# Fitting a nanobody to an archaeal nuclease domain

The surface this nanobody covers runs from a helical patch rich in histidine and basic residues, across strands bearing aromatic and aliphatic side chains, to an acidic loop. It belongs to an archaeal protein containing a Phage-Barnase-EndoU-ColicinE5/D-RelE like nuclease 3 domain.

Target sequence: MDIVFEINDRRGKKIFLTNKQEKHIITRHSDVKLENVRETIIDPLIIKKDKLDDDLNYYYKYDKIKKEYLLVVVKYLNGKGFILTSFYIKNIRK

Starting nanobody: QVQLVESGGGLVQAEGSLRLSCLVSGDVSDLEIIGWYRQAPGKQREFVARIFLDDEPAYADSVRGRFTISKDNSKKTLYLQMGSLQPEDTAVYYCRLLQNSFYWGQGTQVTVSS

In silico complex, binder last:
Amino acid sequence: MDIVFEINDRRGKKIFLTNKQEKHIITRHSDVKLENVRETIIDPLIIKKDKLDDDLNYYYKYDKIKKEYLLVVVKYLNGKGFILTSFYIKNIRK
Amino acid sequence: QVQLVESGGGLVQAEGSLRLSCLVSGDVSDLEIIGWYRQAPGKQREFVARIFLDDEPAYADSVRGRFTISKDNSKKTLYLQMGSLQPEDTAVYYCRLLQNSFYWGQGTQVTVSS
Repeated sequence: MDIVFEINDRRGKKIFLTNKQEKHIITRHSDVKLENVRETIIDPLIIKKDKLDDDLNYYYKYDKIKKEYLLVVVKYLNGKGFILTSFYIKNIRK
Repeated sequence: QVQLVESGGGLVQAEGSLRLSCLVSGDVSDLEIIGWYRQAPGKQREFVARIFLDDEPAYADSVRGRFTISKDNSKKTLYLQMGSLQPEDTAVYYCRLLQNSFYWGQGTQVTVSS
């Protein structure tokens, strides 16, 4: 497993982006840039937990040029975070 | 654009089995984050199982060992094999897809008689 980058969340838990997930994001969501994914984890506008699936957290950051939010979906497991996917979305989900 | 349609629900006796399907249609090339949720009468909707890309599935504690989630990307279909069913599994079962938005199906009723 190759790590593209590793960053700490606000609680000091490590969040990883693997090469596999990078390829997935680039292939499926080609308008997403990895630097923006990293910045969204480091300095999010808001973080929301999924109301039903406790493992999933949603990091949002607004993009003024696109007039959309970059969503980064993070799975926390055993005290570590893993970026699952990232894409632009018009509205923050409740 | 994207629709999710659940099927396979019905009436089954305790200790019985059912297989639910969720057919995803529309502009979808792969199933990124997809799972099953259920809502029993008078209760809040709850997580049942999730599969994400090729990773190992996750299950709620109440169904672990009895339910198996799987998917067929070529058919754009998510499955839930439910075994050792109990009356407390009675609920409407929903699938949810997270890809470029959050999509829900309409639900399928599962009723387990004792």

Every structure and binding outcome here is computed, not measured. Residues are numbered sequentially along each chain, with no antibody numbering scheme. Mutations are always in the binder, and each mutant is built on and compared with the working design, the best so far.

## 1. N100→Y

In CDR3, N100 only grazes the target's F87 and I89. Consider N100→Y, which is predicted to worsen binding greatly. The tyrosine rests against F87, but the binder's L98 loses touch with the target's V73, suggesting that the ring unsettles the loop.

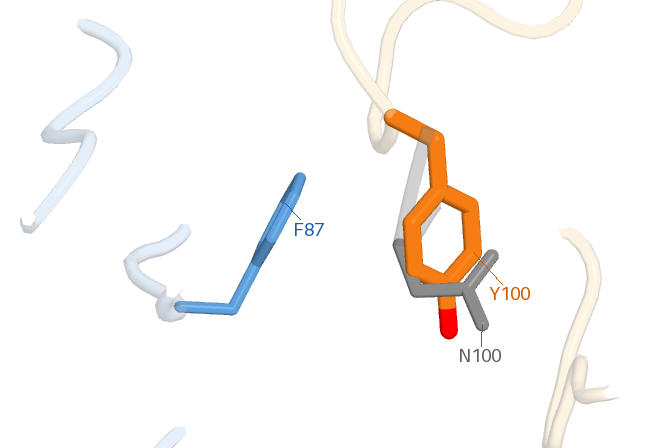
N100→Y beside the target's F87, with the old side chain gray, the new one orange and target residues blue. Here and below, any dashes link polar atoms that lie close in one sampled model; the text follows the consensus of the predictions, so the two can differ.

## 2. S29→E/R50→K

S29 in CDR1 hydrogen-bonds to the target's R28, while R50 in CDR2 forms salt bridges with the target's D53 and D55. With S29→E/R50→K, modelled association is favored over the working design.

E29 makes a salt bridge with R28, and K50 keeps the arginine's partners. The binder's Y37 gains a hydrogen bond to the target's D53, and its E56 pairs with the target's K75. Better charge matching may be responsible, though neither mutation can be credited alone. Both are carried forward.

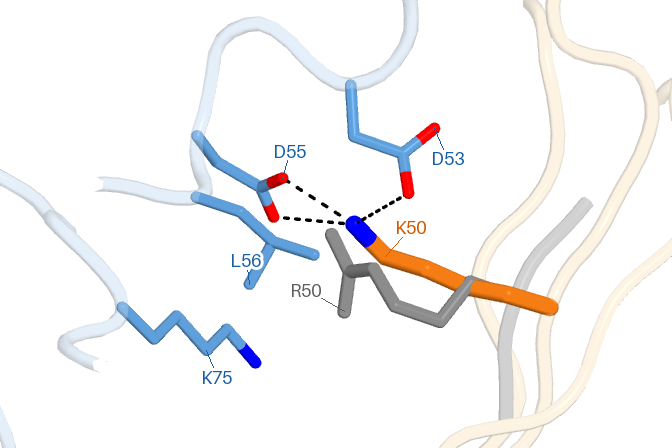
R50→K with the target's D53, D55, L56 and K75.

## 3. L53→I

The binder's L53, in CDR2, leans on H24 in the target's helical patch. One would expect the L53→I mutant to bind more weakly. Isoleucine still reaches H24, but the binder's Y37 and R96 lose the target's D53. Branching nearer the backbone may shift how the nanobody sits.

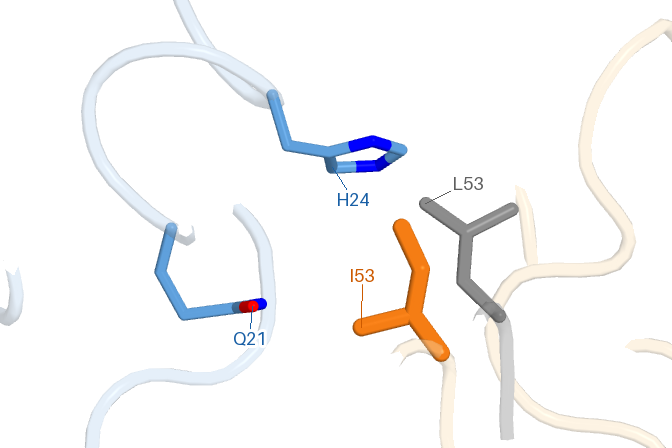
L53→I near the target's Q21 and H24.

## 4. K50→E/F102→Y

K50 pairs with the target's D53 and D55, and F102 in CDR3 nestles among the target's Y58, L71, I89 and R93. For K50→E/F102→Y, predicted binding strength shrinks sharply. No reliable bound arrangement emerges. Glutamate facing an acidic loop is a plausible culprit, but the tyrosine's role cannot be separated.

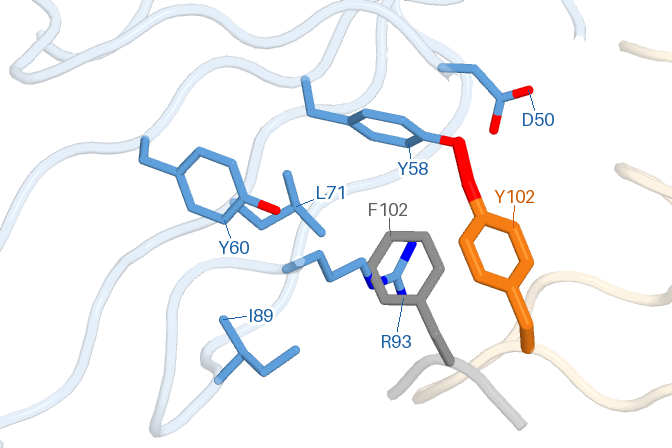
F102→Y with the target's Y58, L71, I89 and R93.

## 5. F52→Y/L98→Y

F52 in CDR2 lies against the target's K75 and L84, and L98 in CDR3 against its Y58, V73 and F87. All told, F52→Y/L98→Y is predicted to bind far more weakly. The complex cannot be placed with confidence. Either tyrosine could bring unwelcome bulk or polarity to a largely greasy surface.

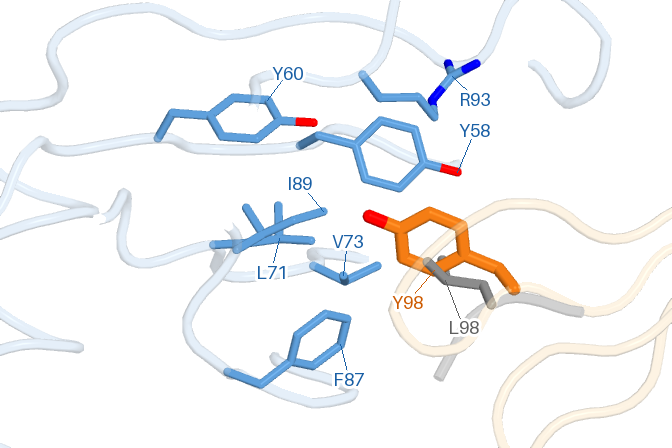
L98→Y with the target's Y58, V73 and F87.

## 6. F102→V

F102 spans the target's Y58, L71, I89 and R93. Consider F102→V, which tends to worsen modelled binding. Valine only brushes R93, and the binder's L98 loses the target's V73 and F87. The ring probably both fills its own site and steadies the neighboring leucine.

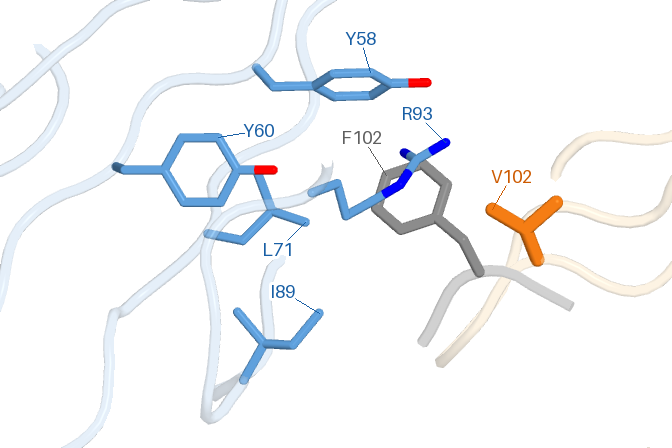
F102→V with the target's Y58, L71, I89 and R93.

## 7. S101→G

S101 in CDR3 makes only glancing contact with the target's F87 and I89. For the binder carrying S101→G, predicted association is favored over the working design.

Glycine is just as peripheral, but the binder's N100 now hydrogen-bonds to the target's H29, and its E32 settles against that histidine. Glycine's backbone freedom may let the loop fit better, even though the binder's R96 ends up near the target's like-charged R93. The mutation is kept.

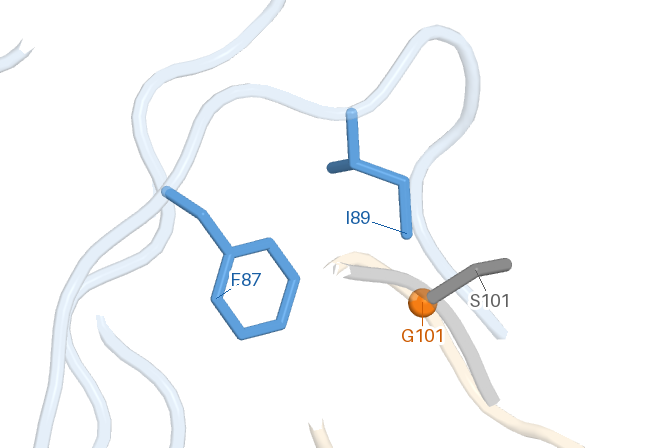
S101→G near the target's F87 and I89.

## 8. E32→Y/L53→T

E32 in CDR1 hydrogen-bonds to the target's H24, H29 and T85, while the binder's L53 also touches H24. One would expect E32→Y/L53→T to bind much more weakly.

Y32 stays against H24 but redirects its hydrogen bonds to the target's Q21 and the backbone of L84. T53 merely skims Q21, and the binder's L98 leaves the target's Y58. Losing the glutamate's polar network likely hurts, although the threonine may share the blame.

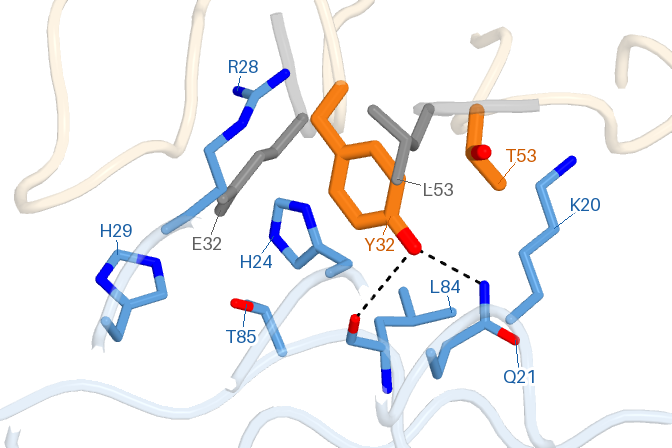
E32→Y/L53→T with the target's Q21, H24, H29, L84 and T85.

## 9. I33→V

I33 in CDR1 sits against the target's L84. For I33→V, computed binding strength shrinks. Valine keeps that contact, but the binder's Y37 and R96 lose the target's D53. The local contacts do not explain why so small a trim reaches that far.

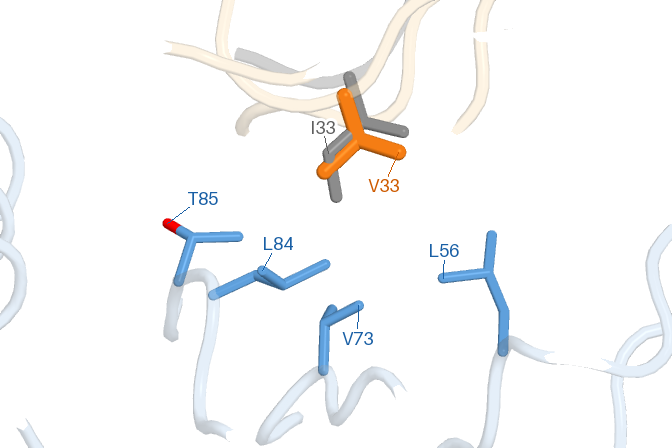
I33→V with the target's V73, L84 and T85.

## 10. F52→K

The binder's F52 covers the target's K75 and L84. All told, F52→K is predicted to bind far more weakly.

Lysine retains those contacts and adds a salt bridge to the target's D55, yet it puts a positive charge beside K75. The binder's E56 loses K75, and its Y37 loses the target's D53. Repulsion and disrupted neighbors probably outweigh the new ion pair.

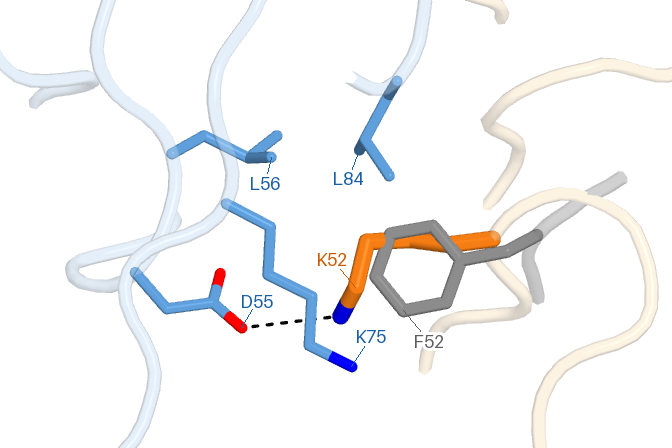
F52→K with the target's D55, K75 and L84.

## 11. G101→A

G101 lies at the fringe of the target's F87 and I89. Consider G101→A, which is expected to worsen binding. Alanine hardly reaches F87, and the hydrogen bond from the binder's N100 to the target's H29 disappears. That bond is also missing with serine here, supporting the idea that the loop benefits from glycine's flexibility.

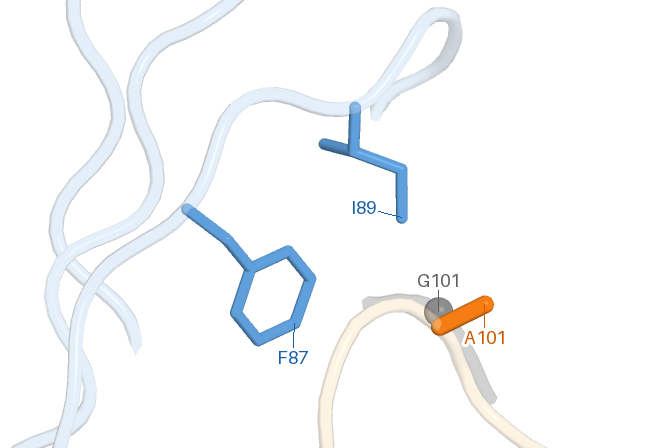
G101→A near the target's F87 and I89.

## 12. K50→S

K50 bridges the target's D53 and D55. For the binder carrying K50→S, modelled association is strongly disfavored relative to the working design.

Serine scarcely reaches D53 and makes no salt bridges. The binder's Y37 also loses D53, and its E56 loses the target's K75. This single mutation suggests that the acidic loop needs a long, positive partner.

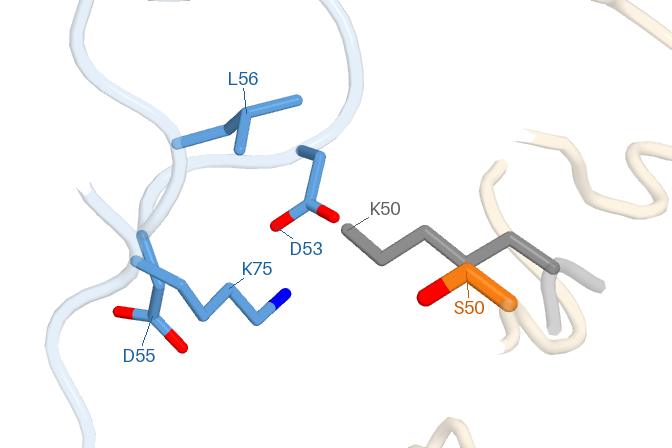
K50→S with the target's D53, D55 and K75.

## 13. F52→D/F102→L

F52 contacts the target's K75 and L84, and F102 its Y58, L71, I89 and R93. One would expect F52→D/F102→L to bind more weakly.

D52 forms a salt bridge with K75 but gives up L84, while L102 holds only R93. The binder's Y37 and E56 again lose their partners. New contacts, including one between the binder's N100 and the target's F87, apparently cannot make up for removing both rings.

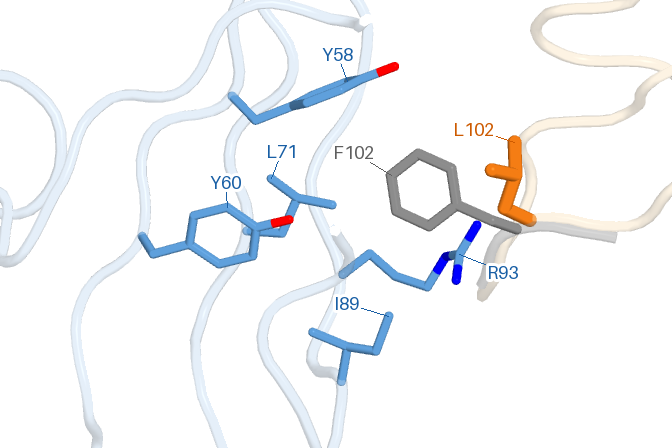
F102→L with the target's Y58, L71, I89 and R93.

## 14. L98→I

L98 rests on the target's Y58, V73 and F87. For L98→I, predicted binding strength grows, and the mutation joins the working design.

Isoleucine keeps Y58 and F87 but lets go of V73, and the binder's E56 no longer pairs with the target's K75. These contacts do not explain the gain, though the branched side chain might suit the strand surface better.

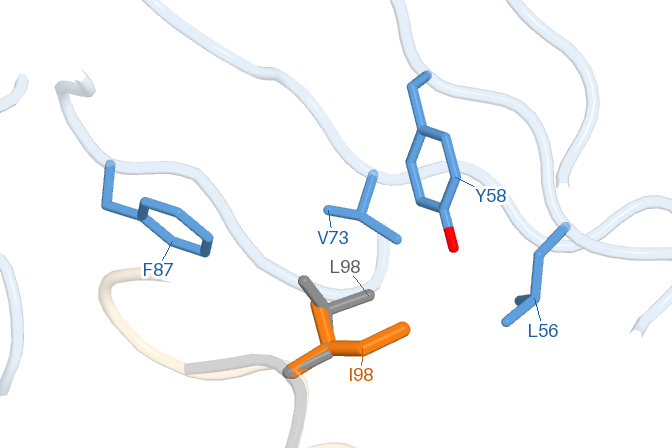
L98→I with the target's Y58, V73 and F87.

## 15. I33→F/R96→P

I33 now touches the target's V73 and L84, and R96 in CDR3 forms salt bridges with the target's D50 and D53. All told, I33→F/R96→P is predicted to bind far more weakly. No dependable docking is found. Proline removes a charge and constrains the backbone, while phenylalanine may crowd its site, so either could be responsible.

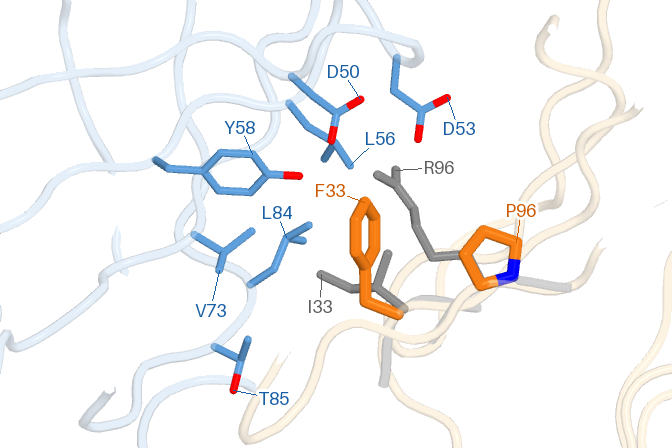
I33→F/R96→P, laid onto the earlier design's pose, with the target's D50, D53, V73 and L84.

## 16. G101→D/F102→G

G101 sits lightly by the target's F87 and I89, next to F102 and its contacts with the target's Y58, L71, I89 and R93. Consider G101→D/F102→G, which is computed to worsen binding greatly.

D101 presses against hydrophobic I89, and G102 is left with a faint touch on R93. The binder's backbone gains hydrogen bonds to R93, but its N100 loses the target's H29 and its R45 the target's L52. Losing the ring and replacing glycine 101 probably both contribute.

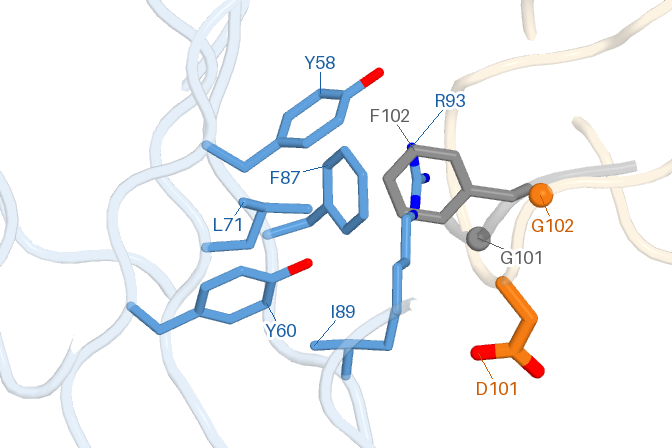
G101→D/F102→G with the target's Y58, L71, F87, I89 and R93.

## What this target wants

The best design carries S29→E/R50→K/L98→I/S101→G. It is predicted to bind far better than the start, with a confidently modelled interface.

Final nanobody: QVQLVESGGGLVQAEGSLRLSCLVSGDVEDLEIIGWYRQAPGKQREFVAKIFLDDEPAYADSVRGRFTISKDNSKKTLYLQMGSLQPEDTAVYYCRLIQNGFYWGQGTQVTVSS

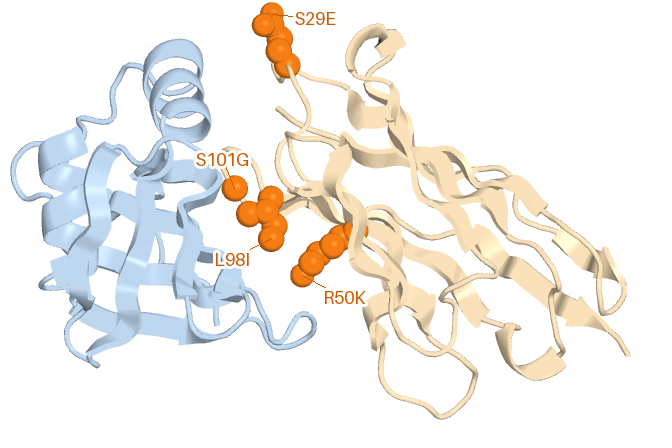
The final complex, with the target pale blue, the binder pale orange and side chains that differ from the start as orange spheres.

The predictions favor matched charges at either end of the site. The binder's K50 and R96 face the target's acidic D50, D53 and D55, and position 50 in particular appears to need a long, positive side chain. At the helical end, the binder's E29 and D30 pair with the target's R28, while its E32 hydrogen-bonds to the target's H24, H29 and T85.

Between them, the models favor well-fitted hydrophobic side chains on the binder: isoleucine at 33 and 98, leucine at 53, and phenylalanine at 52 and 102. Glycine at 101 seems to help N100 reach the target's H29. The framework's Y37, R45 and W104, never mutated here, surround the target's L52.

The predictions argue against removing the positive charge at binder position 50, adding one at 52, shrinking 33 or 102, placing tyrosine at 100, or giving 101 a side chain. They also caution against judging a mutation by its own contacts, since several that keep or add one weaken modelled binding as contacts elsewhere slip away.